Client: The target, a DUF469 domain-containing protein from Piscirickettsiaceae, ends in a phenylalanine that lies within the binding site. Its sequence is: MSIEQTTQRNRRLRKKLFVGEFTVHVFEVTLQLKEMSLESFEQFVDEFIDVIEENHLILGGSGDGTRQFRGIVASEKRYASATEEDRKTIEAWLKKQPQCDEATVGELVDMNDVF

The starting minibinder is: QNKKKKKLEQVLKKVRNFLRFSRRQIERRYARKGRKPTKKQKELLQEFTDSVYKAAIELVESSGGSDNDSIFFFFHFFFFYFLFFLLYIFQ

Computed backbone of the complex, before any changes:
Amino acid sequence: MSIEQTTQRNRRLRKKLFVGEFTVHVFEVTLQLKEMSLESFEQFVDEFIDVIEENHLILGGSGDGTRQFRGIVASEKRYASATEEDRKTIEAWLKKQPQCDEATVGELVDMNDVF
Amino acid sequence: QNKKKKKLEQVLKKVRNFLRFSRRQIERRYARKGRKPTKKQKELLQEFTDSVYKAAIELVESSGGSDNDSIFFFFHFFFFYFLFFLLYIFQ
Repeated sequence: MSIEQTTQRNRRLRKKLFVGEFTVHVFEVTLQLKEMSLESFEQFVDEFIDVIEENHLILGGSGDGTRQFRGIVASEKRYASATEEDRKTIEAWLKKQPQCDEATVGELVDMNDVF
Repeated sequence: QNKKKKKLEQVLKKVRNFLRFSRRQIERRYARKGRKPTKKQKELLQEFTDSVYKAAIELVESSGGSDNDSIFFFFHFFFFYFLFFLLYIFQ
């Protein structure tokens, strides 16, 4: 196996594993929400997703059926990382929401280290 | 027994909310690009949805009421990973 073939194989593996030059950073969000109806909760989360998408991010997460919502935010662009600006924007928006008793926005971490 | 049934209901509620939010993001992304998912893509999303529910049920049943934080962490990884791949696939 040639050096070039070995390098291409290792690059494809790094890409599949999100390591090396394909490392992706994400951040966690944890919300403590006021008690609300299911309809109000869904409306709040729809508004949250609106803000996520306006900032070219994606949100994966859910609530546990009580008051807590937990999720992970990542860039919507392939192999791109969320940024400190993204964290501050999402945090600022969340802290303005009357439905949130608390909003905790985690530090940027390697996606592989969160999971 | 009653505790196990309540735990399963709570987990399935989280799965439903995750899948609803995930599907909404995918649909809105297609709408923003002026595209519609094909019939095949819709079928794959439904098959994935069914698989997630089945996996969640099996996880709760096999855990026997084990640590809720470990189960939620595993579900967040599972859901985020699949959502991330779906968005890459349906870009």

What surrounds that phenylalanine?

Consultant: The site spans loops, strands rich in glycine, and an acidic helix, all met by the binder's first and third helices. Every structure and effect here comes from a computed prediction of the interface, not a measurement.

Client: Binder Leu86, in the third helix, has no lasting hold on the target. Rate L86Y: helps, hurts, or neutral?

Consultant: Helps greatly, by prediction, making this design the running best. Tyr86 rests against target Ile58, probably because its longer side chain reaches that hydrophobic strand residue. Binder Arg16 also gains a salt bridge to target Glu42.

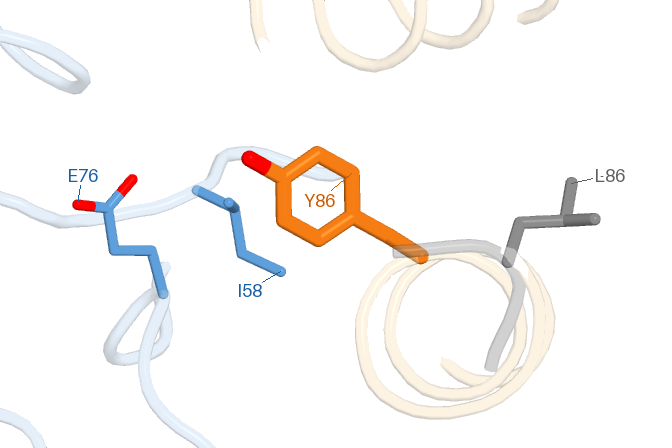
L86Y near target Ile58 and Glu76, with the old side chain gray, the new one orange and target residues blue. Dashes in these pictures mark polar contacts in a single prediction; some don't hold up in repeat predictions, and the text doesn't count them.

Client: In the first helix, Asn17 touches target Phe41 and hydrogen-bonds to the Gly63 backbone. In the third, Phe79 covers target Gly60 to Ser62 and Arg70 to Ile72. Would the N17M+F79L variant bind less well than the running best?

Consultant: Yes, far less well, as modelled. Met17 keeps target Phe41 but loses the hydrogen bond, while Leu79 retains only Gly60 and Ile72. The missing polar bond may matter, but this design cannot separate the replacements.

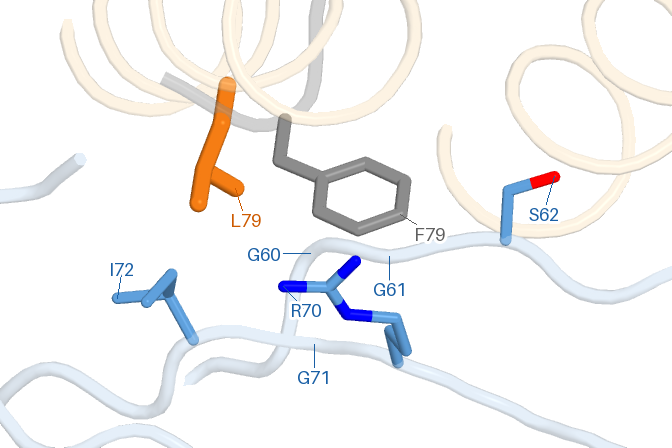
F79L beside target Gly60 to Ser62 and Arg70 to Ile72.

Client: With Phe79 on those strands and Tyr86 on target Ile58, what is your verdict on F79M+Y86R: help, hindrance, or neither?

Consultant: Neither, in the prediction, so the running best stands. Met79 covers most of the same surface. Arg86 still touches target Ile58 and adds salt bridges to Glu53 and Glu76, though other bridges disappear. Reach may matter more than a ring at binder position 86.

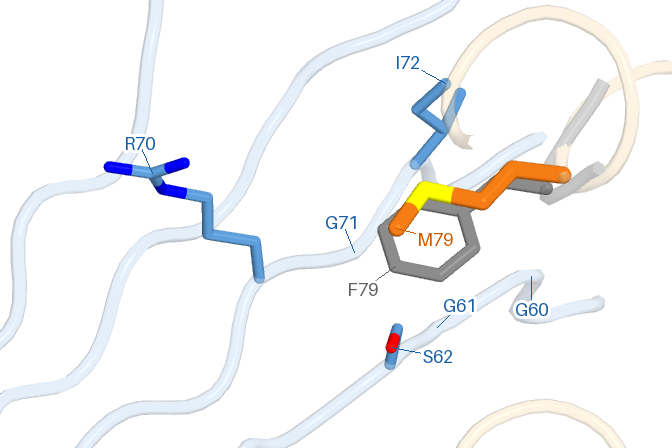
F79M beside target Gly60 to Ser62 and Arg70 to Ile72.

Client: First-helix Arg28 forms salt bridges with target Asp50 and Glu53. Third-helix Leu87 touches target Ile58 and Glu76, and its backbone bonds to Arg78. How do you rate R28A+L87M?

Consultant: It is predicted to hurt badly. Ala28 touches target Glu53 without pairing charges, and Met87 touches only Arg78. Removing a positive charge from beside the acidic helix is a plausible cause, though either replacement could contribute.

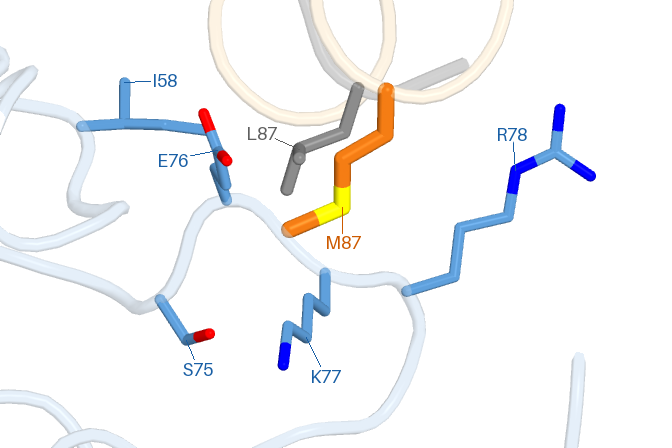
L87M with target Ile58 and Ser75 to Arg78.

Client: Binder Arg20 pairs with Glu42 and Asp46 on that acidic helix. Would R20L bind less well than the running best?

Consultant: Yes, less well, the prediction says. Leu20 only grazes target Phe41 and Val45, which apparently cannot repay the lost salt bridges.

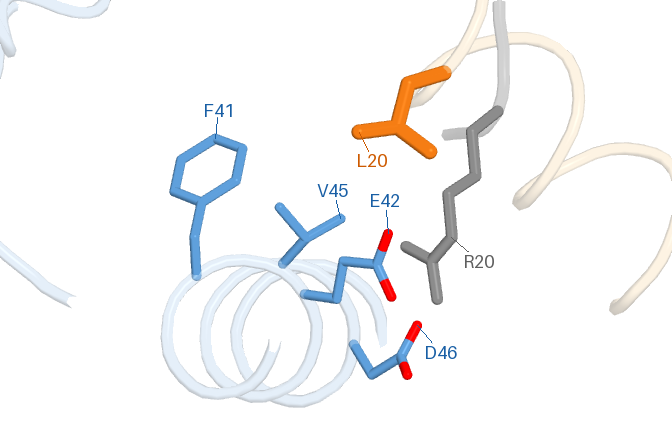
R20L with target Phe41, Glu42, Val45 and Asp46.

Client: A turn earlier, binder Arg16 pairs with target Glu42. Your verdict on R16L?

Consultant: A large predicted hindrance. The binder's placement becomes too uncertain to describe new contacts. Lost charge may contribute, but the bridge alone cannot explain it, since F79M+Y86R also loses that bridge at no net cost.

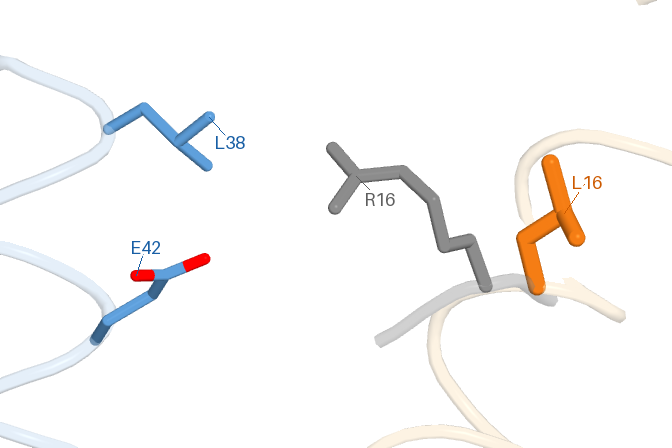
R16L near target Leu38 and Glu42.

Client: First-helix Lys14 touches target Asp64, and its backbone bonds to Ser62. Gln91, at the binder's tail, leans on target Arg78. Does K14L+Q91N help, hurt, or do neither?

Consultant: It helps in the model and becomes the running best. Leu14 keeps the old contacts and adds target Gly63, while Asn91 just brushes Glu76 and Arg78. Binder Arg29 regains a bridge to target Glu76. Leucine may fit the strand's end more snugly, but neither replacement earns separate credit.

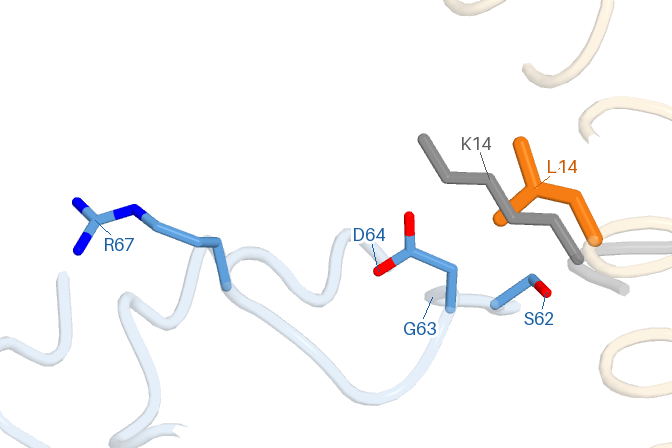
K14L with target Ser62, Gly63, Asp64 and Arg67.

Client: Binder Phe18, in the first helix, bonds to target Ser62 through its backbone. Would F18L bind less well than the running best?

Consultant: Yes, much less well, by prediction. Leu18 touches target Gly61, but the Ser62 bond goes, as does binder Arg20's bridge to target Asp46. Leucine has the same backbone, so the ring presumably helps position the helix.

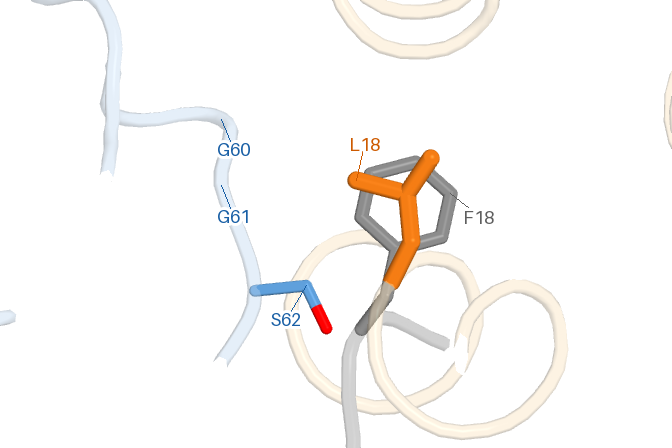
F18L with target Gly60, Gly61 and Ser62.

Client: Phe79 lies across the target's strands, and neighbouring Phe80 meets target Ile72, Met111, Val114 and the terminal Phe115. What is your verdict on F79I+F80K?

Consultant: No real predicted change, so it is not kept. Ile79 holds target Gly60, Gly61 and Ile72, and Lys80 only Phe115. Neither binder ring seems essential.

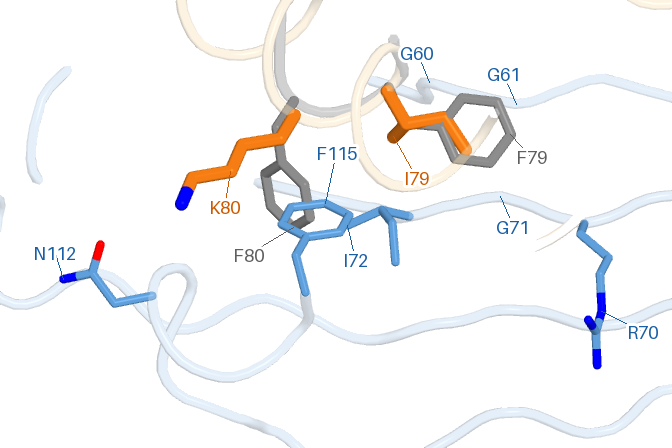
F79I+F80K with target Gly60, Gly61, Arg70 to Ile72, Asn112 and Phe115.

Client: First-helix Arg24 forms salt bridges with target Asp46 and Asp50. Rate R24W for me.

Consultant: It hurts severely, as computed. Trp24 lies against target Asp46 but cannot pair with either acid, and binder Arg20 loses its Asp46 bridge too. Bulk seems a poor substitute for charge here.

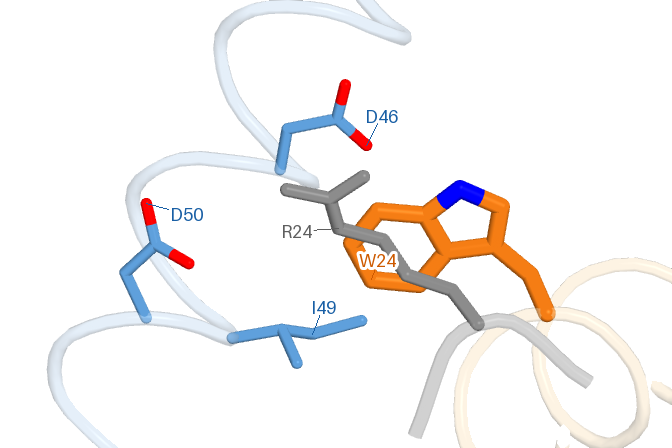
R24W with target Asp46, Ile49 and Asp50.

Client: Leu14 sits along target Ser62 to Asp64, and first-helix Arg32 pairs with target Glu53 and Glu76. Would L14F+R32F bind less well than the running best?

Consultant: Yes, it is expected to bind far less well. Phe14 keeps target Ser62 and Gly63 but leaves Asp64, and Phe32 finds no lasting partner. Binder Asn17 also loses its hydrogen bond. Lost charge, crowding by the ring at position 14, or both could be responsible.

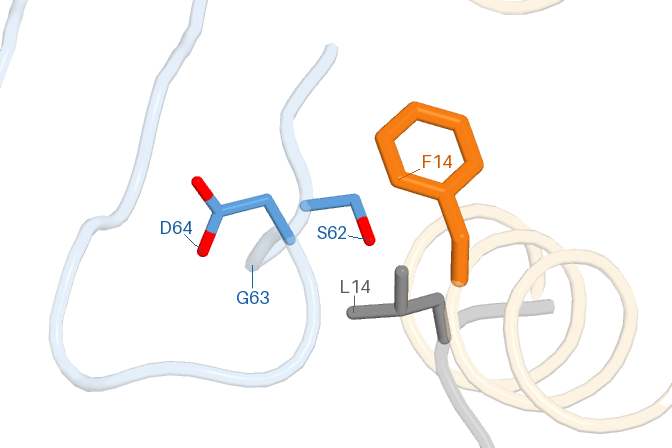
L14F with target Ser62, Gly63 and Asp64.

Client: Asn17 bonds to the backbone of target Gly63, and Arg28 pairs with target Asp50 and Glu53. Is N17Y+R28G a help, a hindrance, or neither?

Consultant: A major hindrance, in the model. Tyr17 lies against target Leu38 and Phe41 without the hydrogen bond, and Gly28 loses hold of the target. Both remove polar links, and glycine may also loosen the helix, so the cause is unresolved.

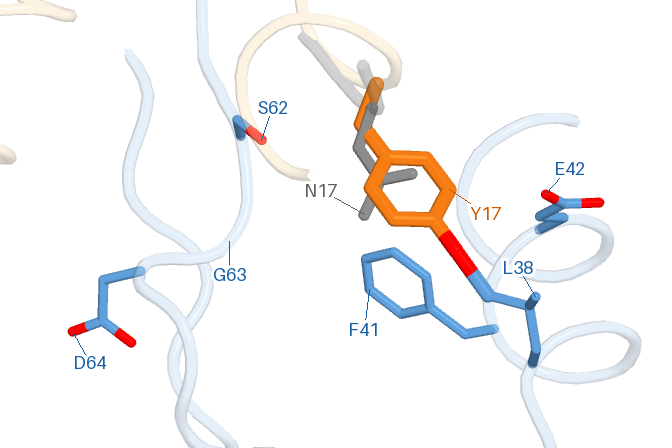
N17Y with target Leu38, Phe41, Glu42 and Ser62 to Asp64.

Client: Phe80 meets target Ile72, Met111, Val114 and Phe115. Leu87 touches target Glu76 and bonds through its backbone to Arg78. How does F80V+L87Q rate?

Consultant: It is predicted to help, and is the new running best. Val80 keeps target Met111 and Phe115. Gln87 hydrogen-bonds to the backbone of target Ser75 and rests against Lys77 and Arg78, while binder His76 gains a bond to the backbone of target Val114. An amide may suit that polar loop, and valine may let the helix settle closer, but their shares are unknown.

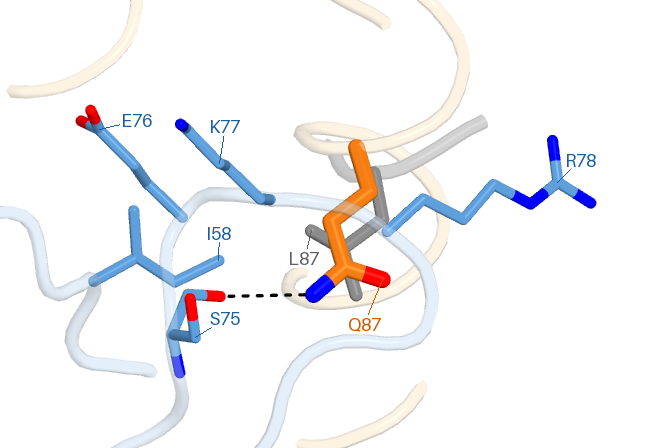
L87Q with target Ile58 and Ser75 to Arg78.

Client: Neither Gln10, in the binder's first helix, nor Asn68, in its third, stays in touch with the target. Would Q10E+N68Q bind less well than the running best?

Consultant: No, about as well, by prediction, and it is set aside. Glu10 forms a salt bridge with target Arg67, which binder Gln68 skims. A bridge at the rim may gain little because water competes for both charges.

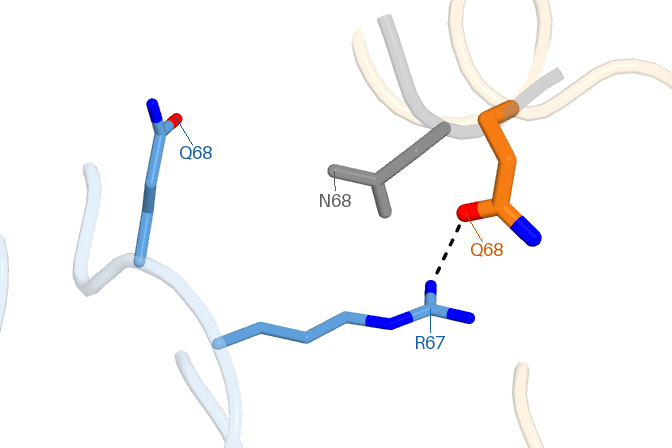
N68Q near target Arg67 and Gln68.

Client: Arg28 pairs with target Asp50 and Glu53, and third-helix Phe82 rests on target Leu59 and Gly60. Your verdict on R28P+F82V?

Consultant: A large hindrance, as modelled. Neither new residue holds the target, and proline probably distorts the helix. Every design replacing Arg28 fares far worse, suggesting its charge matters, though each carries a second replacement.

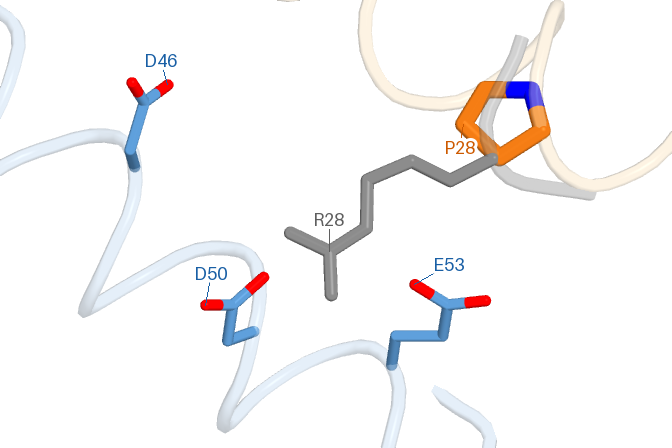
R28P with target Asp46, Asp50 and Glu53.

Client: Phe79 still spans target Gly60 to Ser62 and Arg70 to Ile72. Rate F79A: helps, hurts, or neutral?

Consultant: Neutral in the prediction, so the running best stays. Ala79 touches only target Gly60 and Ile72, yet suffices, so broad contact need not mean importance. That points to Asn17 as the likelier source of the N17M+F79L loss.

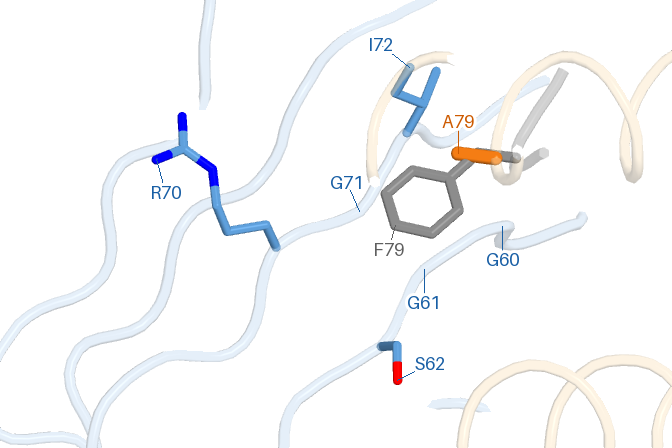
F79A beside target Gly60 to Ser62 and Arg70 to Ile72.

Client: Which design is best overall?

Consultant: The one carrying K14L+F80V+L86Y+L87Q+Q91N, predicted to bind far better than the start, with a confidently modelled interface: QNKKKKKLEQVLKLVRNFLRFSRRQIERRYARKGRKPTKKQKELLQEFTDSVYKAAIELVESSGGSDNDSIFFFFHFFFVYFLFFYQYIFN

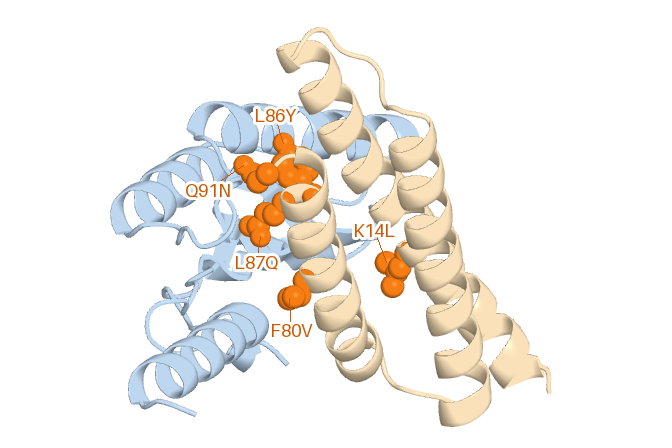
The final complex, with the target pale blue, the binder pale orange and side chains that differ from the start as orange spheres.

Client: So what does this target want from a binder?

Consultant: The predictions favor positive charge along the first helix, facing target Glu42, Asp46, Asp50 and Glu53. Binder Arg20 and Arg24 have direct support, as does Arg16, although it has no lasting contact in the final model. Evidence for Arg28 and Arg32 comes only from paired replacements. Beside target Ser62 and Gly63, they favor binder Phe18, and probably Asn17 and Leu14. Binder Phe21 and Gln25 also sit in the interface, but are untested.

On the third helix, they favor a long side chain such as tyrosine at position 86, reaching target Ile58, and valine at 80 together with glutamine at 87. Position 79 tolerates smaller nonpolar residues. Above all, they argue against trading the first helix's arginines or Asn17 for hydrophobic or helix-breaking residues, or shrinking binder Phe18 to leucine.